# Side-chain substitutions in a minibinder for a GNAT acetyltransferase

The target is a bacterial GNAT family N-acetyltransferase.

Target sequence: MHPTLRPATAADAPAIARLHADSWRRHYRGAYADSFLDGDVLADRRAVWESRLAAPAASTTTPGAPVTRATPPSAQRASATTPGAPGAPGASATIIAEYDDRAVGFVHIVFDHDPRWGSLVDNLHVTDDRRRTGVGTHLLRAAARAVADRGSVAMYLWVLEQNTSAQAFYTARGATRGETTPVPGDPARLNGSPRRIRMIWPDAPATFRPEPS

Starting binder: SELERKLEELRAMGGSSPEYKKLFDDMYAALKAVKTVEELYEVYYEYHEQIWDDNDSDAFAAVAQELLAELAAQ

Structure prediction before any mutation:
């Protein structure tokens, strides 16, 4: 049974915030301060997602978002091999995964976030009872499709060094390991000096290409 | 102006530590110096991964978007 995938709307902010906060409490222990994680992380995540989803037209289908420039195109985008201007700063998409109208996961993508490594999969979270059921793979495939729809190919994410199960999951889905760097953040929210690993798909559409029917 | 107001609000967000405050002072100065769309993207890509908090990141992106619109209107 496959989940239904659709763009998130403002009505989804409470469910997405809950998914995000639950994931942080479960997976960030050790890297983030107990005082932060035991605080009101749900309120923190709700404020962020209510703000982000309040203007959905700007985040997913902005008319200036296509990889083509606003100038009249030549016959085609010069075969898409010519670097164009990146999309608007902070252009993003949020996709929710559902079973029977119940949110079970989401993915948030920030397009062209890094000029070298491409679009950032900023968040990918699945409810604990749906882990290892393929929801995460469906969300990654949807992210790769969204990146391709904007005329791009590269995407990446950051995973905590301590989260070896997530690292294995991404490696099994064709990611390669990039740099390991300190987690940036407010020192009051961190525990010591945790590190994160960049996981990279140089050509995500190719990696996640739909199987022929 | 609306852009100037957003720039001052962004600068004020950097108060959690001397290092983070300096980051926001540097971003403010760099954004004020932008003259072209190309320079805007250079500033955006130099700074945006250094921001610690989602609200601050979203605010920086919003300032960059408004500056892009202003530059495109010239």
């Amino acid at each position: 049974m496959h989940p239904t995938l659709r763009p998130a709307t403002a009505a989804d902010a409470p469910a997405i915030a809950r998914l995000h906060a639950d994931s942080w409490r479960r997976h960030y222990r050790g890297a983030y301060a107990d005082s932060f994680l035991d605080g009101d992380v749900l309120a923190d995540r709700r404020a962020v997602w209510e703000s982000r989803l309040a203007a959905p037209a700007a985040s997913t289908t902005t008319p200036g978002a296509p990889v083509t420039r606003a100038t009249p195109p030549s016959a085609q985008r010069a075969s898409a091999t010519t670097p164009g201007a990146p999309g608007a700063p902070g252009a993003s998409a949020t996709i929710i995964a559902e079973y029977d109208d119940r949110a079970v996961g989401f993915v948030h993508i920030v397009f062209d976030h890094d000029p070298r490594w491409g679009s950032l999969v900023d968040n990918l979270h699945v409810t604990d009872d749906r882990r290892r059921t393929g929801v995460g793979t469906h969300l990654l495939r949807a992210a790769a499709r969204a990146v391709a729809d904007r005329g791009s190919v590269a995407m990446y994410l950051w995973v905590l060094e301590q989260n070896t199960s997530a690292q294995a999951f991404y490696t099994a889905r064709g990611a390669t390991r990039g740099e390991t760097t300190p987690v940036p953040g407010d020192p009051a929210r961190l525990n010591g000096s945790p590190r994160r690993i960049r996981m990279i798909w140089p050509d995500a559409p190719a990696t996640f290409r739909p199987e022929p029917s | 102006s609306e852009l100037e107001r957003k720039l001052e609000e962004l600068r004020a967000m950097g108060g959690s530590s001397p290092e983070y405050k300096k980051l926001f002072d540097d971003m403010y100065a760099a954004l004020k110096a932008v003259k072209t769309v190309e320079e805007l993207y250079e500033v955006y890509y130099e700074y945006h991964e250094q921001i610690w908090d989602d609200n601050d990141s979203d605010a920086f992106a919003a300032v960059a978007q408004e500056l892009l619109a202003e530059l495109a209107a010239q």

All structures and binding effects described here are computed predictions, not measurements.

## Round 1: H48F, D54E, L68H

Binder H48 hydrogen-bonds to target H113, D54 forms salt bridges with target R45 and R52, and L68 grazes target P89. Incorporating these substitutions is predicted to reduce affinity, so the starting binder remains the working design.

The binder shifts and H68 reaches the backbone of target G87, but F48 cannot hydrogen-bond and E54 loses the R52 salt bridge. The polar losses may outweigh the gain.

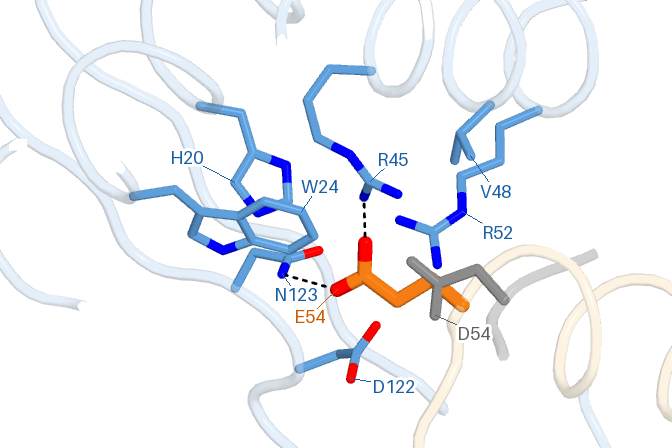
D54E near target R45, R52 and N123, with the old side chain gray, the new one orange and target residues blue. Here and below, any dashes link polar atoms that lie close in one sampled model; only those that persist from model to model count as bonds in the text.

## Round 2: Y41V, Y44I, W52A, D58E

Binder Y41 and Y44 lie against target P89, W52 covers the target's G185–P187 loop, and D58 pairs with target R52. Predicted affinity worsens greatly, and the set is discarded.

No reliable binding geometry emerges, so new contacts cannot be assigned. Removing so much aromatic surface is a plausible cause.

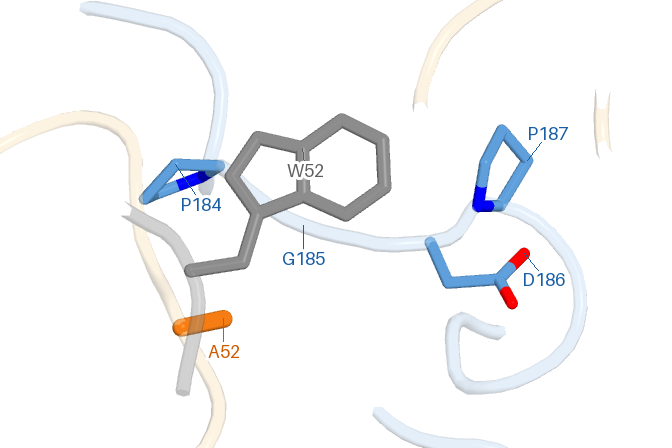
W52A beside target P184–P187.

## Round 3: L7K, D26E, Y41K, D56A

Only binder Y41 has steady target contacts, resting on P86 and P89 and hydrogen-bonding to the G87 backbone. As a result of these substitutions, predicted affinity is neither gained nor lost, and the working design stands.

K41 keeps the P89 contact, while binder Y44 settles against target G90 and H113. Lysine's long hydrocarbon stem can apparently stand in for the ring.

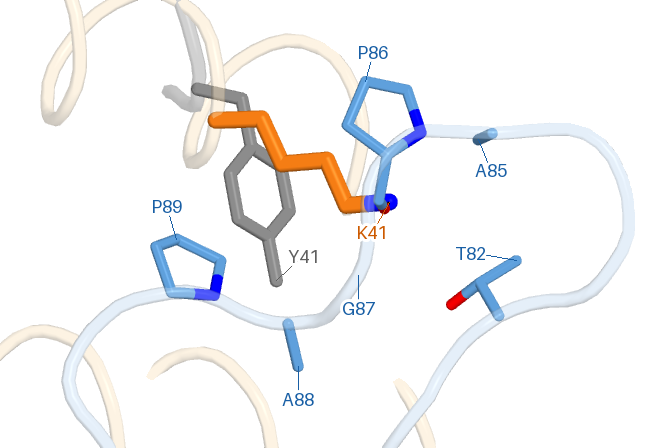
Y41K beside target P86–P89.

## Round 4: Y41F, Y44F, W52H

The binder tyrosines hydrogen-bond to the backbone at target G87 and G90, and W52 lies on target G185–P187. This combination is a large predicted loss for binding and is dropped.

Both phenylalanines still touch P89 but, lacking hydroxyls, lose the hydrogen bonds. H52 moves toward target P184 and bonds to the D186 backbone. Either the missing hydroxyls or the smaller ring at 52 could be responsible.

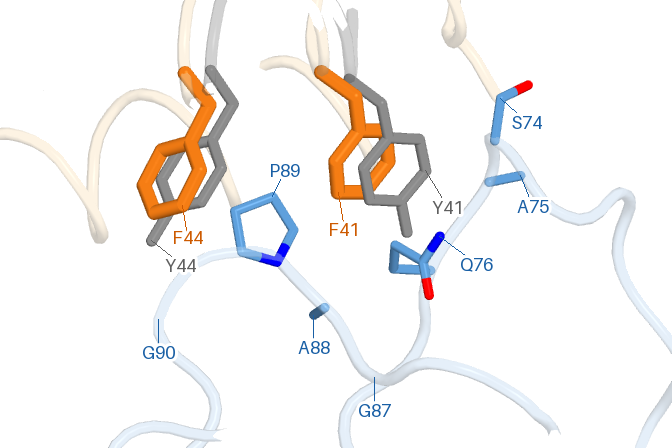
Y41F and Y44F near target G87–G90.

## Round 5: S17T, Y41K, H48T, A64I

Binder S17 has no steady partner, Y41 and A64 touch target P89, and H48 bonds to target H113. Once these substitutions are made, the binder is expected to grip more tightly, and it becomes the working design.

T17 brushes target P187, T48 keeps a hydrogen bond to H113, and K41 and I64 contact P89. In the shifted complex, binder E49 gains a hydrogen bond to target W158 and escapes the like charge of target D114. That adjustment may help, as may isoleucine's larger nonpolar surface, but no substitution is isolated.

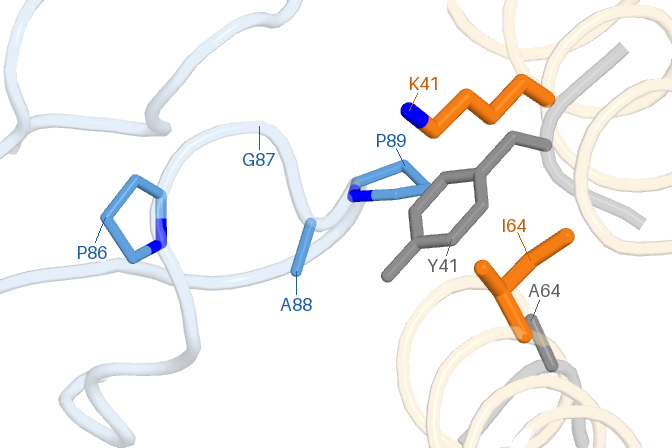
Y41K and A64I beside target P86–P89.

## Round 6: E2P, D58E, V63T

Binder D58 forms a salt bridge with target R52, while E2 and V63 have no steady target contact. This variant may well bind far less tightly than the working design, by prediction, and is rejected.

E58 keeps its salt bridge, but binder D54 loses its own to R52, and E49 again approaches target D114. The longer acid may disturb the shared pairing. Proline and threonine could also weaken the binder's helices.

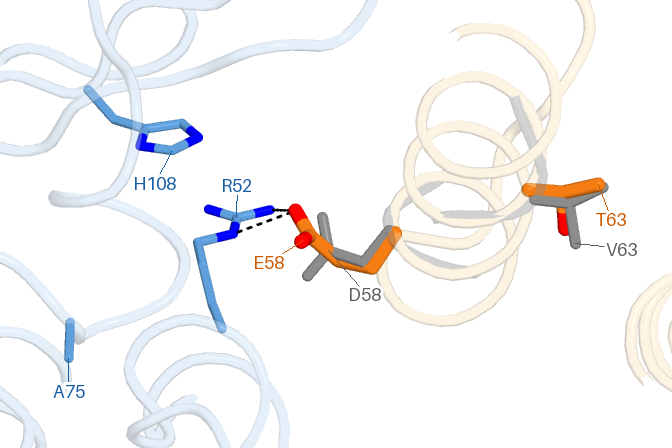
D58E and V63T, with target R52, A75 and H108.

## Round 7: T17R, D54E, A62F

Binder T17 skims target P187, D54 touches target V48 and pairs with R45 and R52, and A62 has no steady partner. Incorporating this set is expected to reduce affinity, so it is not kept.

R17 barely reaches the target, and F62 gains no steady contact. E54 keeps the salt bridges but leaves V48, while binder T48 and E49 lose hydrogen bonds to target H113 and W158, respectively. Preserving charge evidently need not preserve fit.

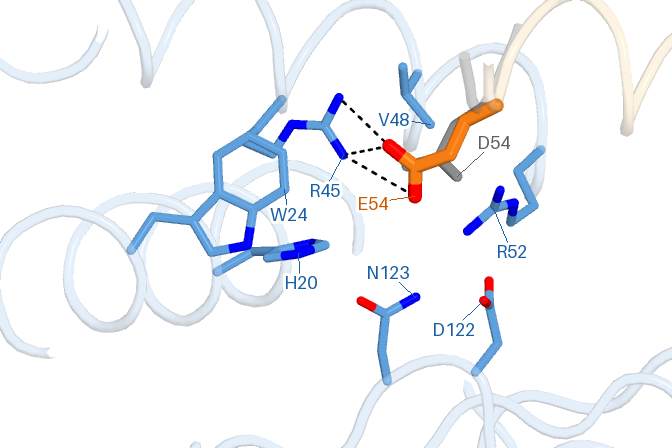
D54E among target R45, V48, R52 and D122.

## Round 8: T17S, T48G, E66D

Binder T17 lightly touches target P187, T48 bonds to target H113, and E66 has no steady contact. Predicted affinity is maintained, and the working design is unchanged.

S17 rests on P187, and G48 hardly touches H113. Binder Y44 now hydrogen-bonds to H113, and binder Y20 takes over from W52 on target G185 and D186. Such compensation may make the threonine at 48 dispensable.

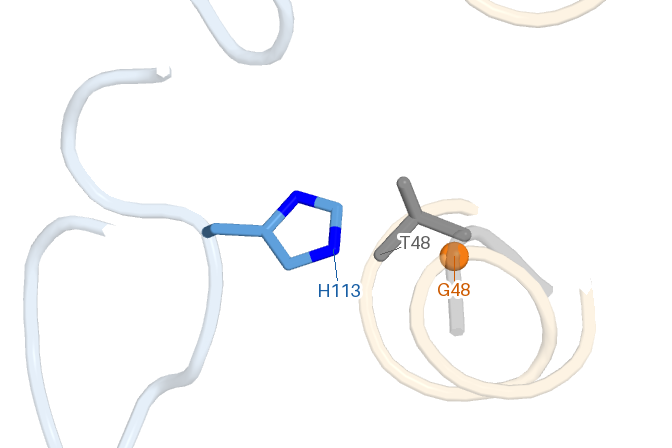
T48G next to target H113.

## Round 9: E49D, A62H, Q65N

Binder E49 hydrogen-bonds to target H113, Y156 and W158 and pairs with R196. Binder Q65 bonds to the target's P89 backbone, while A62 has no steady partner. As a result of these substitutions, predicted affinity is lost, and they are set aside.

D49 retains only H113 as a bonding partner and sits near the negative target D114. N65 just grazes P89. Each is a methylene shorter than before, probably too short for the original bonds.

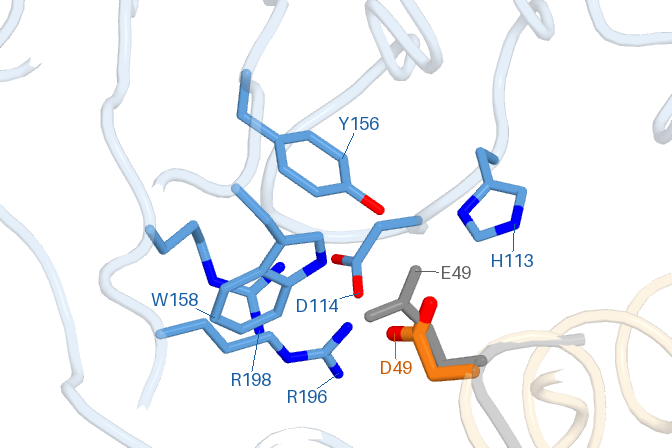
E49D among target H113, D114, Y156, W158 and R196.

## Round 10: W52S, A62I, A69F

Binder W52 spans target P184–D186, whereas A62 and A69 make no steady contact. The set amounts to a predicted loss for binding and is not retained.

S52 contacts only P184, hydrogen-bonding to its backbone, and the new side chains at 62 and 69 find no partner. Binder Y20 moves onto G185 and D186, perhaps only partly replacing the tryptophan's broad surface.

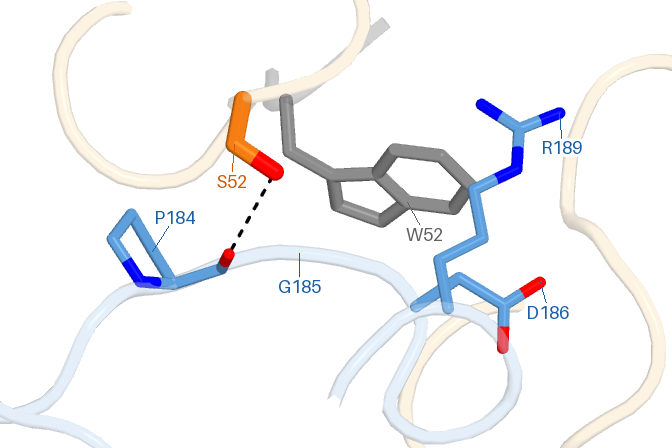
W52S beside target P184–D186 and R189.

## Round 11: V34A, D56A, L68I

Binder L68 rests on target A88, while V34 and D56 lack steady target contacts. With these substitutions made, the binder is predicted to grip more tightly, and all are carried into the working design.

I68 also rests on A88, so the contacts do not explain the gain. Alanine may suit the helix at 56 better than aspartate, although D56A was also part of the neutral round 3.

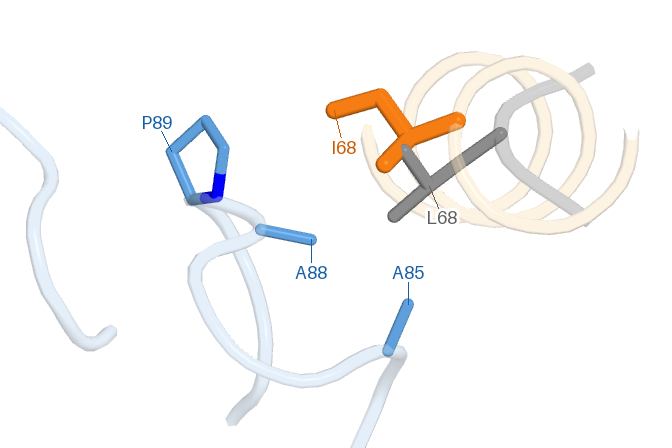
L68I near target A85, A88 and P89.

## Round 12: K41H, Y45Q, E49D, A72E

In the working design, K41 bonds to the target's G87 backbone, Y45 covers target H113–P115, and E49 reaches target H113, Y156, W158 and R196. Binder A72 has no steady partner. This variant is likely to bind far less tightly in the model and is discarded.

H41 loses the G87 bond, Q45 touches only P115, and D49 again gives up Y156, W158 and R196. Losses at several neighbouring sites probably add together.

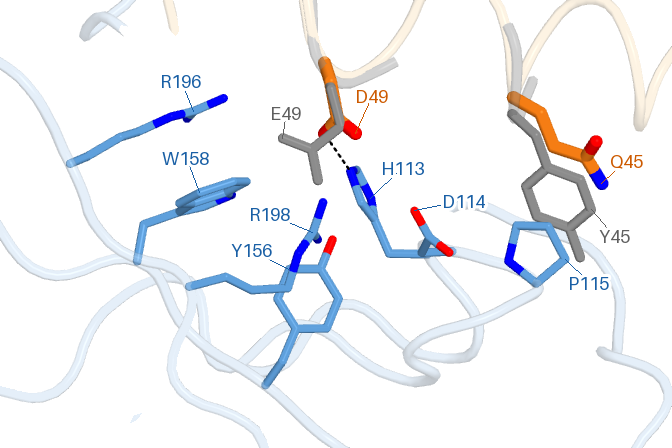
E49D and Y45Q near target H113–P115, Y156, W158 and R196.

## Round 13: K41H, T48N, W52H, A73T

Binder K41 contacts target G87 and P89, T48 bonds to target H113, W52 covers target P184–D186, and A73 has no steady contact. Incorporating these substitutions is predicted to reduce affinity sharply, so the working design stays.

N48 bonds to the H113 backbone, but H41 loses G87 and H52 loses D186. As in round 4, histidine may be too small to replace tryptophan.

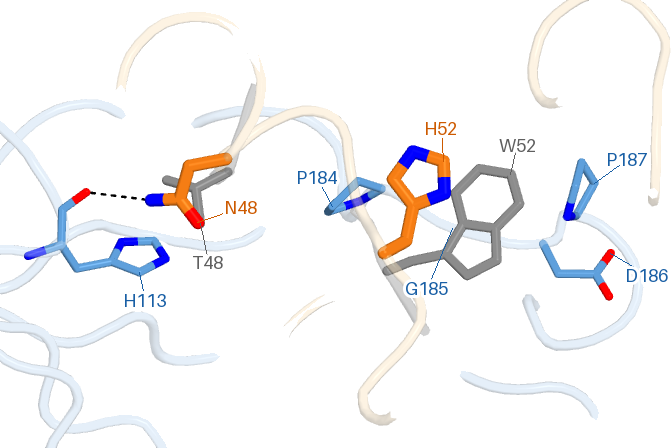
W52H and T48N with target H113 and P184–P187.

## Round 14: K41I, A61E, A72Y

Binder K41 bonds to target G87, A61 sits against target G90, and A72 has no steady partner. Computed affinity worsens greatly, and the set is dropped.

I41 touches P89 but cannot bond to G87, and binder E49 stops packing against target W158. E61 still touches G90, placing a charge where a methyl group sufficed. This may be costly, though the contacts leave the size of the loss unexplained.

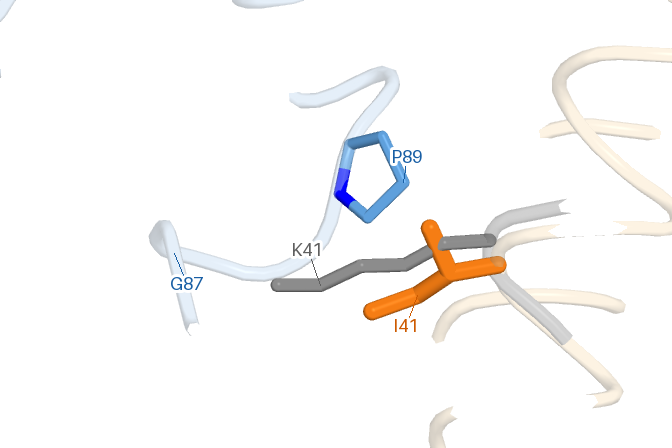
K41I beside target G87 and P89.

## Round 15: T17V, K41Q, Y45H, D54E

Binder T17 grazes target P187, K41 bonds to target G87, Y45 covers target H113–P115, and D54 pairs with target R45. These substitutions cost predicted affinity and are not adopted.

V17 and Q41 lose P187 and G87, respectively. H45 gains a bond to the target's D112 backbone but leaves H113, while E54 keeps its salt bridge. The thinner coverage of the target's loops may explain the decline.

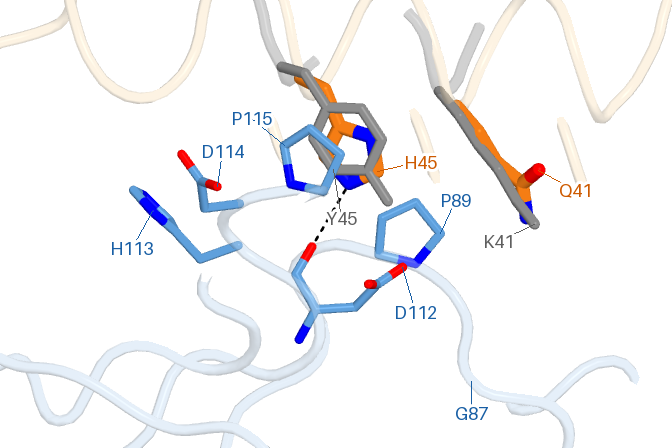
Y45H and K41Q with target G87, P89 and D112–P115.

## Round 16: T48H, W52L, A69Y

Binder T48 bonds to target H113, W52 lies across target P184–D186, and A69 has no steady contact. This set is a large predicted loss for binding and is rejected.

H48 bonds to both the side chain and backbone of H113, but binder E49 loses H113 and target Y156, and L52 touches only G185. The restored histidine may compete with E49 while leucine leaves the loop poorly covered.

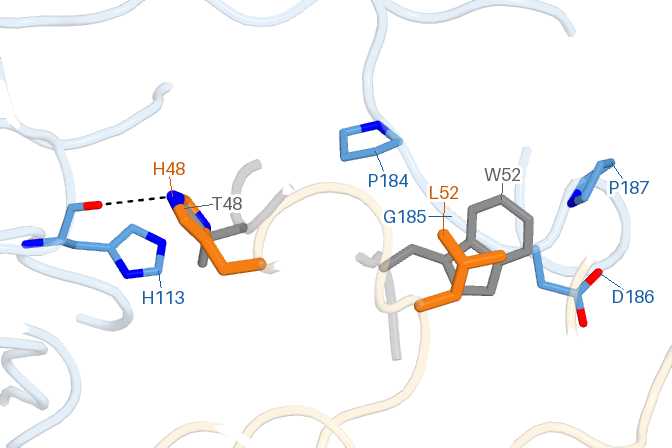
W52L and T48H with target H113 and P184–P187.

## The resulting design

The best design comes from round 11 and carries S17T, V34A, Y41K, H48T, D56A, A64I and L68I. Its predicted binding is far better than that of the starting binder, and its interface is modelled with confidence.

Final binder: SELERKLEELRAMGGSTPEYKKLFDDMYAALKAAKTVEELKEVYYEYTEQIWDDNASDAFAAVIQELIAELAAQ

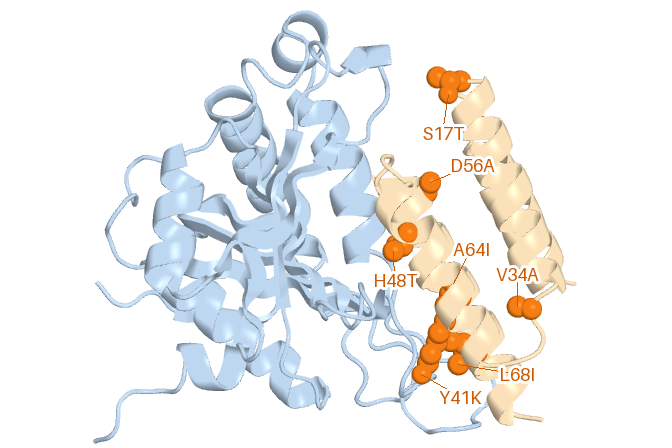
The final complex, with the target pale blue, the binder pale orange and side chains that differ from the start as orange spheres.

## What the target wants

Because substitutions were always combined, these preferences are inferences. Along target G87–G90, the predictions favor nonpolar packing with backbone hydrogen bonds, supplied by binder K41, Y44, A61, I64, Q65 and I68. Tyrosine also serves at 41.

Around target H113, they favor tyrosine at binder position 45 and a small residue such as threonine at 48. Position 49 appears to need glutamate's length to reach target Y156, W158 and R196. The target's P184–D186 loop is best covered by tryptophan at binder position 52, and target R45 and R52 are best met by aspartates at 54 and 58.

The predictions argue against shrinking binder W52, shortening E49 or lengthening D54 and D58, since every variant with such a change fares worse. Larger side chains at binder positions 62, 69 and 72 gain no steady target contact.